# Side-chain replacements in a nanobody directed at ParM

The surface covered by this nanobody combined hydrophobic helical side chains, a proline-containing loop and several charged residues. It belonged to the chromosome segregation protein ParM from Gammaproteobacteria, possibly to just one domain of it. All structures and binding effects described here were computed, and none was measured.

Target: MVKTRFSRNQNDALFILALLETKQFNGAVPVAKMRTMISQPRDGELDASNFRKSLHALEDKGCIELLRARDLSLAAKLTRVGRHQAAKVYRERTGKELDVPPVDDEQMTIFDNED

Starting nanobody: QVQLVESGGGLVQPGGSLRLSCAASGINIRFLRVGWYRQAPGKQRELVARSNAGGSTNYADSVKGRFTISRDNDKSTVYLQMNSLKPEDTAVYYCNILVLNYESLTWEDSWGQGTQVTVSS

Predicted starting complex, target first:
Amino acid sequence: MVKTRFSRNQNDALFILALLETKQFNGAVPVAKMRTMISQPRDGELDASNFRKSLHALEDKGCIELLRARDLSLAAKLTRVGRHQAAKVYRERTGKELDVPPVDDEQMTIFDNED
Amino acid sequence: QVQLVESGGGLVQPGGSLRLSCAASGINIRFLRVGWYRQAPGKQRELVARSNAGGSTNYADSVKGRFTISRDNDKSTVYLQMNSLKPEDTAVYYCNILVLNYESLTWEDSWGQGTQVTVSS
Repeated sequence: MVKTRFSRNQNDALFILALLETKQFNGAVPVAKMRTMISQPRDGELDASNFRKSLHALEDKGCIELLRARDLSLAAKLTRVGRHQAAKVYRERTGKELDVPPVDDEQMTIFDNED
Repeated sequence: QVQLVESGGGLVQPGGSLRLSCAASGINIRFLRVGWYRQAPGKQRELVARSNAGGSTNYADSVKGRFTISRDNDKSTVYLQMNSLKPEDTAVYYCNILVLNYESLTWEDSWGQGTQVTVSS
């Protein structure tokens, strides 16, 4: 059995994506914004090309989906597989469980209507 | 809520040593940038030492080789070992941690109240 290993950049990206899901942001997150947020506590700006390579590797692991935004910039969102690793990182950093299981909005509406 | 409490300051003779501690409650510092700043009377607050989230450290030129920043992530505590102290090191020393504000999604500085270090004969 081969264990999947994640770099610091990859885990930081997963954490930011998980954090935004707890704020109910449902869209893809611009990669440039992720890079800026990750760079703040570090010694200098992350290299943009190296960060993109890290995200492509994360996509190859099936953890994120990379998308072109309307302005043709690159953006990312978690997959179901990626949410598993993101929950581990979220727990490690915050001490809380990532409790955002997929919920069909139509089913939530059905419950609200029945009430 | 993050609270930072510095300790270990005091009066020391030139050439002496002190170890400052900063207890950080309510926060996991393992993945955060932590540091020490100082402010002498009439001067702006200046960086003394920083331990970055990526593992690198930065020191002000005036303290290199004499001061060492360290941290104990399990205890959420940041340290500054100060050796070969000089009168010019006299200042209030502040613990600093860069924290992510989950409401605004921005990195913000969190500061302690400070601890006085006085180097005098």

Residues were numbered sequentially along each chain, without an antibody numbering scheme. In the starting model, the binder's CDR1 loop lay against target Glu92 and Arg93. CDR2 met target Arg8 and the loop from Pro41 to Asp43, while CDR3 covered target Leu19, Met37, Gln40 and Pro41. Each candidate was built from, and compared with, the best design so far, called the reference.

## 1. Arg30→Tyr and Leu100→Phe

Arg30→Tyr in CDR1 with Leu100→Phe in CDR3 was computed to be strongly unfavorable. Binder Arg30 had only grazed target Glu92, while Leu100 had packed against target Leu19. The candidate yielded no reliable bound structure. Either ring might have crowded the interface, but their effects could not be separated, and the starting design remained the reference.

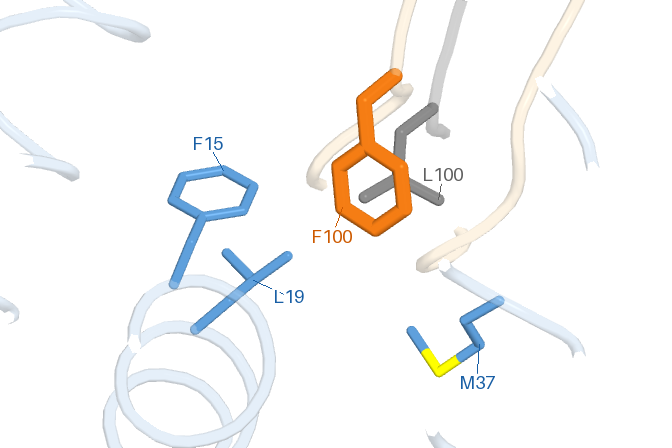
Leu100→Phe near target Phe15, Leu19 and Met37, with the old side chain gray, the new one orange and target residues blue. Throughout, dashed lines are the polar contacts of just the one model drawn; a bond that most other predictions lack is treated as absent in the text.

## 2. Tyr102→Phe

The predicted effect of Tyr102→Phe in CDR3 was neutral. The phenylalanine kept the tyrosine's contact with target Leu19, also touched Thr94, and hydrogen-bonded to Lys23 through its backbone. Elsewhere, binder Arg33 lost its hydrogen bond to the target Gln40 backbone. The hydroxyl appeared dispensable, but removing it offered no advantage, so tyrosine stayed.

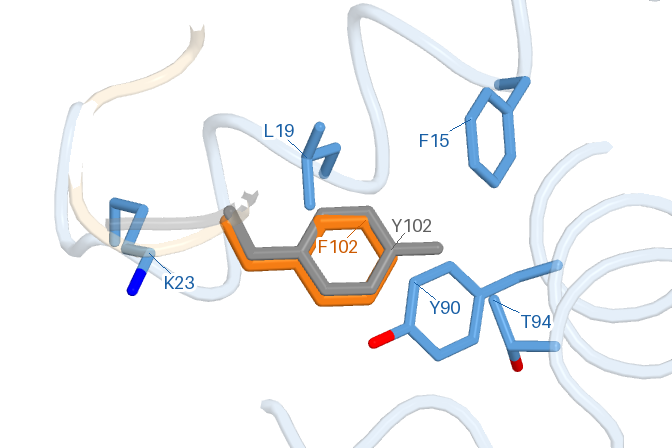
Tyr102→Phe with target Phe15, Leu19, Lys23, Tyr90 and Thr94.

## 3. Asn52→Glu

For Asn52→Glu in CDR2, the predicted effect was strongly negative. The asparagine had rested against target Arg42 and Asp43, whereas the glutamate candidate could not be placed with confidence and was dropped. A longer, negatively charged side chain may have fitted poorly beside Asp43.

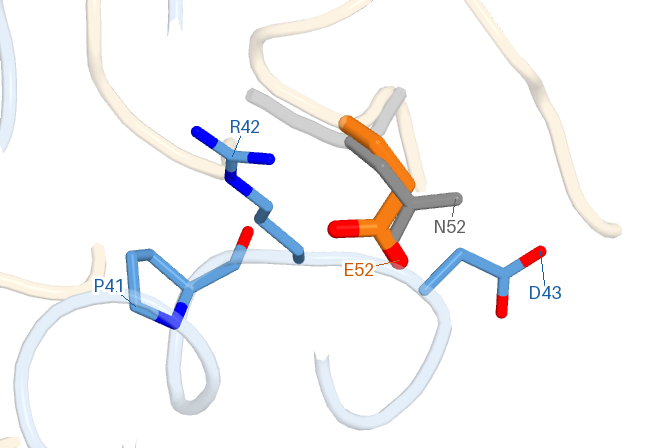
Asn52→Glu beside target Pro41, Arg42 and Asp43.

## 4. Gly54→Asp

Gly54→Asp in CDR2 was computed to be favorable. Glycine had made only marginal contact with target Arg8. Aspartate packed against target Arg42 and hydrogen-bonded to the Asp43 backbone, although binder Asn58 lost its hydrogen bond to Asp43. Giving this position a side chain that reached the target loop probably helped. The candidate became the reference.

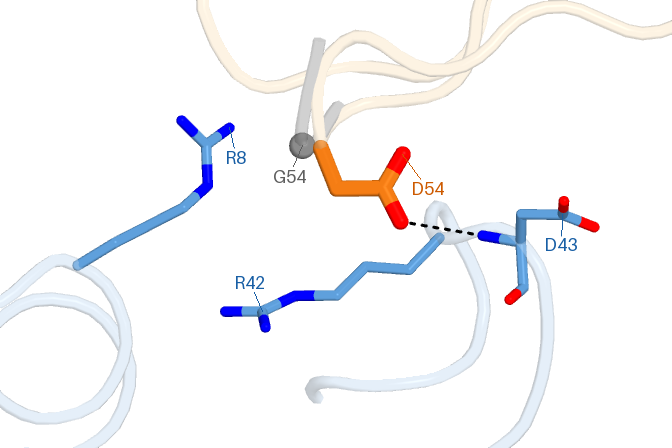
Gly54→Asp with target Arg8, Arg42 and Asp43.

## 5. Arg33→Ile and Glu103→Tyr

Combining Arg33→Ile in CDR1 with Glu103→Tyr in CDR3 had a large negative predicted effect. In the reference, binder Arg33 lay against target Pro41, and Glu103 formed a salt bridge with target Lys23. No dependable pose emerged for the candidate, which was discarded. Tyrosine could not supply that salt bridge, but either replacement might have been responsible.

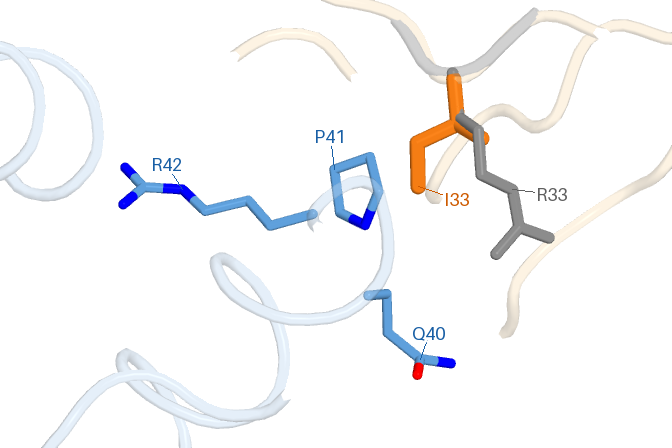
Arg33→Ile near target Gln40, Pro41 and Arg42, with the candidate overlaid on the reference pose.

## 6. Asp54→Pro

Asp54→Pro in CDR2 was computed to be highly unfavorable. Aspartate had engaged target Arg42 and the Asp43 backbone, but with proline the binding arrangement became uncertain. Proline restricts backbone angles and lacks an amide hydrogen, so it may have distorted the CDR2 turn. Aspartate was retained.

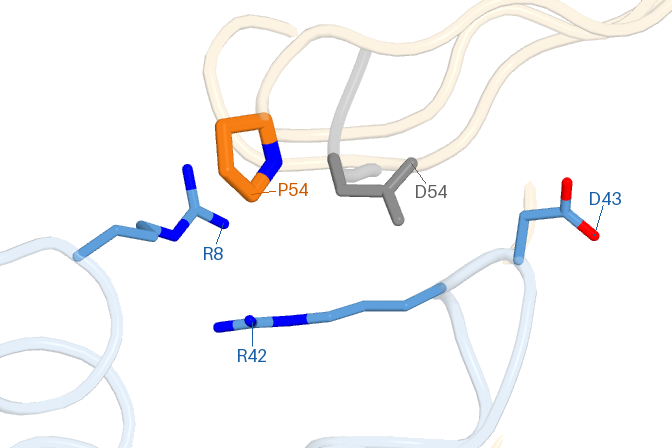
Asp54→Pro beside target Arg8, Arg42 and Asp43.

## 7. Phe31→Trp

Phe31→Trp in CDR1 left predicted binding essentially unchanged. Both rings packed against target Glu92 and Arg93, whose side chains offer nonpolar stretches beneath their charged tips. The site apparently had room for a larger aromatic group without rewarding the extra size, and the reference stood.

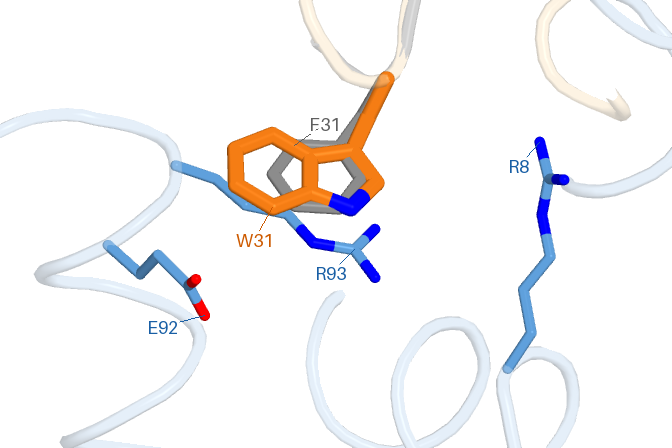
Phe31→Trp with target Arg8, Glu92 and Arg93.

## 8. Asn28→Trp

The predicted effect of Asn28→Trp in CDR1 was severely negative. Asparagine had hydrogen-bonded to the backbone of target Glu92, and the tryptophan candidate had no convincing pose. A bulky indole probably could not reproduce the small amide's geometry, so asparagine was kept.

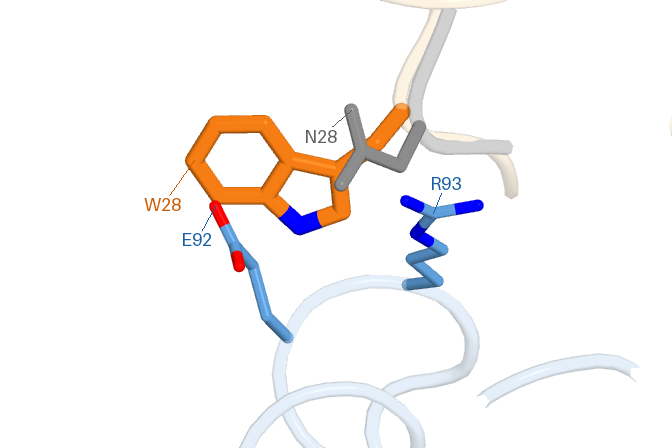
Asn28→Trp near target Glu92 and Arg93, with the candidate superimposed on the reference pose.

## 9. Leu98→Ser and Tyr102→Asp

Two CDR3 replacements, Leu98→Ser and Tyr102→Asp, were together computed to be very unfavorable. Leucine had packed on target Pro41, whereas serine merely brushed Gln40. Tyrosine, which in this reference covered target Phe15, Leu19 and Thr94, gave way to an aspartate that engaged Lys23 through packing, a salt bridge and a backbone hydrogen bond. Binder Leu100 also gained contact with target Met37. These gains apparently could not offset the nonpolar packing lost at the two sites, and neither replacement was kept.

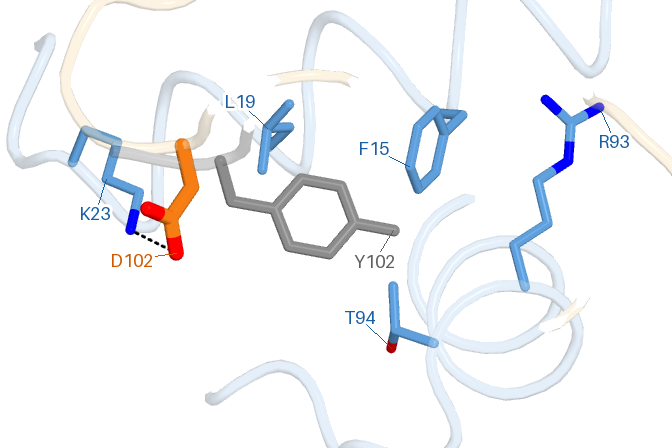
Tyr102→Asp with target Phe15, Leu19, Lys23, Arg93 and Thr94.

## 10. Asn52→Thr and Tyr102→Val

Asn52→Thr in CDR2 with Tyr102→Val in CDR3 gave a strongly negative predicted effect. Threonine only skimmed target Pro41 and Asp43, losing the asparagine's packing on Arg42 and Asp43. Valine contacted and backbone-bonded to target Lys23, leaving Phe15, Leu19 and Thr94 behind.

Binder Arg50 gained a salt bridge with target Asp43, but binder Asn28 lost its hydrogen bond to Glu92, and binder Ala53 lost those to Arg8 and Pro41. Such scattered losses suggested that the whole nanobody had shifted. The pair was set aside.

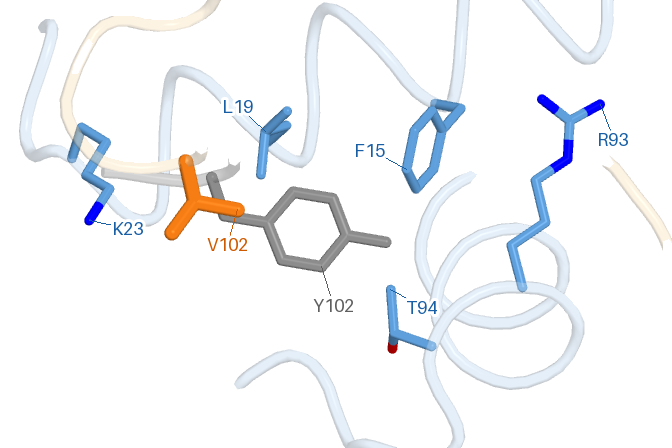
Tyr102→Val with target Phe15, Leu19, Lys23, Arg93 and Thr94.

## 11. Phe31→Tyr and Ser56→Lys

For Phe31→Tyr in CDR1 with Ser56→Lys in CDR2, the predicted effect was positive. Tyrosine preserved the packing on target Glu92 and Arg93, reached Arg8, and added a hydrogen bond to Glu92. Lysine packed against target Asp43, which serine had hardly reached. Both the hydroxyl and the longer, positive side chain plausibly suited their acidic neighbors, although neither was tested alone. Both entered the new reference.

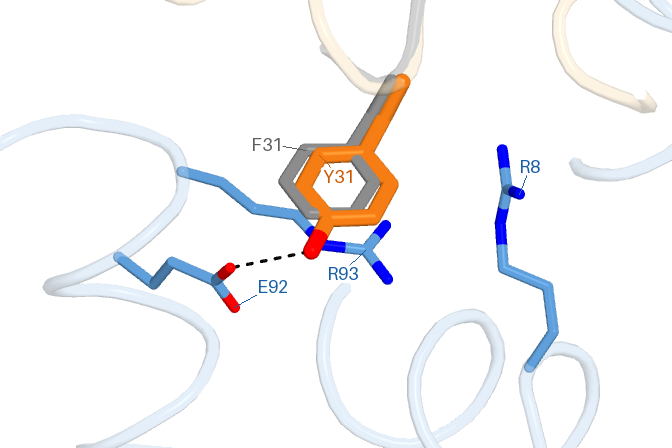
Phe31→Tyr beside target Arg8, Glu92 and Arg93.

## 12. Ala53→Ser

Ala53→Ser in CDR2 was computed to be unfavorable. Alanine had packed on target Pro41 and used its backbone to hydrogen-bond with Arg8 and the Pro41 backbone. Serine kept all of this and added side-chain hydrogen bonds to the same partners, so the contacts did not explain the result. Stripping water from the hydroxyl may have cost more than those bonds returned. Alanine stayed.

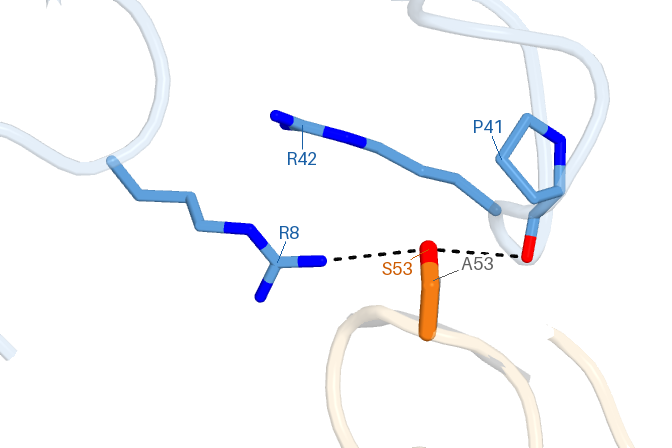
Ala53→Ser with target Arg8, Pro41 and Arg42.

## 13. Arg33→Tyr and Tyr102→Trp

Together, Arg33→Tyr in CDR1 and Tyr102→Trp in CDR3 had a sharply negative predicted effect. Arginine had contacted target Pro41, and tyrosine had covered target Phe15, Leu19 and Thr94. The candidate gave no trustworthy complex and was abandoned. Added ring bulk or lost charge might have mattered, but the cause remained unresolved.

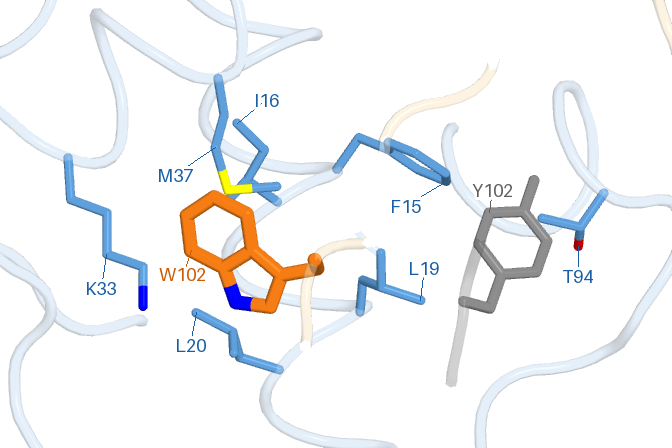
Tyr102→Trp near target Phe15, Ile16, Leu19, Leu20, Lys33, Met37 and Thr94, with the candidate overlaid on the reference pose.

## 14. Glu103→Ile

The predicted effect of Glu103→Ile in CDR3 was negative. Glutamate's salt bridge with target Lys23 gave way to a glancing contact with the same residue. This single replacement suggested that the charge pair contributed to the interface, and glutamate was retained.

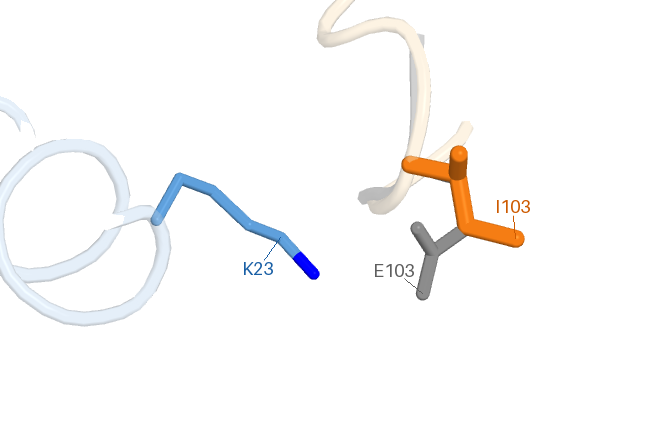
Glu103→Ile opposite target Lys23.

## 15. Leu98→Met

Leu98→Met in CDR3 was computed to be about neutral. Methionine packed against target Pro41 just as leucine had. Either medium-sized nonpolar side chain seemed adequate for covering the proline ring, and the reference kept its leucine.

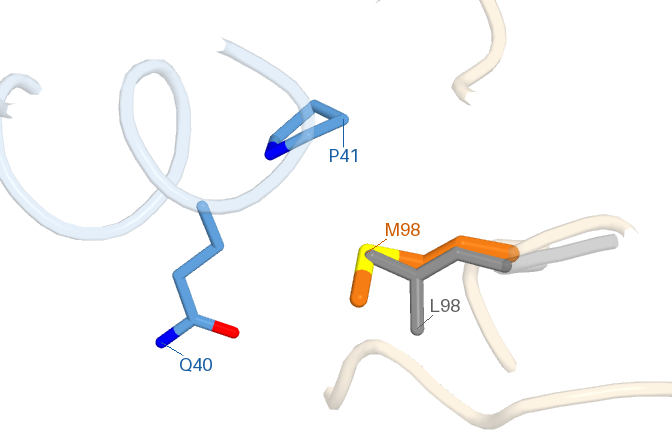
Leu98→Met with target Gln40 and Pro41.

## 16. Asp54→Leu

Asp54→Leu in CDR2 was computed to be favorable. Leucine gave up the hydrogen bond to the target Asp43 backbone but packed against Arg8 as well as Arg42. Binder Arg33 and Arg50 gained salt bridges with target Asp43. Binder Asn52 exchanged its packing on Asp43 for a hydrogen bond, and Lys56 lost its packing there.

Leucine probably suited the nonpolar stems of the target arginines, and removing a negative charge may have made it easier for the binder's arginines to pair with Asp43. This candidate became the reference.

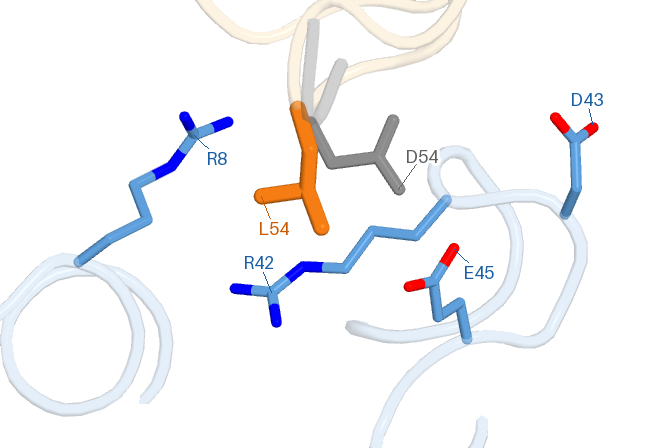
Asp54→Leu with target Arg8, Arg42, Asp43 and Glu45.

## What the predictions favored

The best design overall carried Phe31→Tyr, Gly54→Leu (by way of aspartate) and Ser56→Lys. Its predicted binding was far better than that of the starting nanobody, and its interface was modelled with confidence.

Final nanobody: QVQLVESGGGLVQPGGSLRLSCAASGINIRYLRVGWYRQAPGKQRELVARSNALGKTNYADSVKGRFTISRDNDKSTVYLQMNSLKPEDTAVYYCNILVLNYESLTWEDSWGQGTQVTVSS

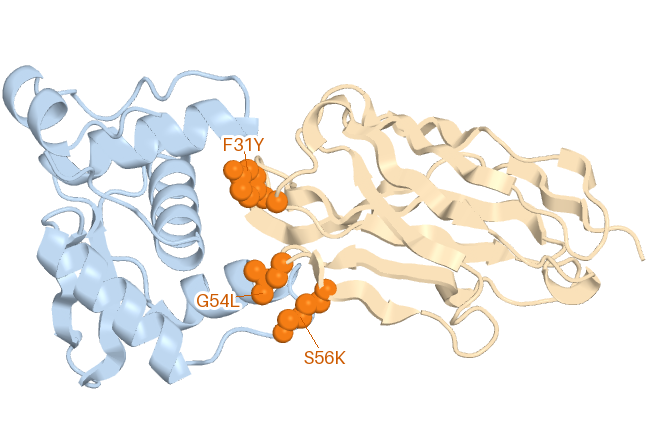
The final complex, with the target pale blue, the binder pale orange and side chains that differ from the start shown as orange spheres.

Around the target loop, the predictions favored nonpolar packing bordered by positive charge. Binder Ala53, Leu98 and Trp107 covered target Pro41, with methionine an acceptable alternative at 98, and binder Leu54 lay against target Arg8 and Arg42. Binder Arg33, Arg50 and Asn52 engaged target Asp43, while Lys56 formed a salt bridge with target Glu45 in the final model.

On the helices, they favored tyrosine or phenylalanine at binder position 102, over target Leu19 and Thr94, and an acidic residue at 103 facing target Lys23. Binder Leu105 covered target Leu19 and Leu20. Target Glu92 was well served by the small amide of binder Asn28 and an aromatic ring at 31, with tyrosine adding a hydrogen bond.

The replacements to avoid, according to the predictions, were tryptophan at binder position 28, glutamate at 52, serine at 53, proline at 54 and isoleucine at 103. Replacing Arg33 or shrinking Tyr102 also looked risky, although those changes were only tried alongside others.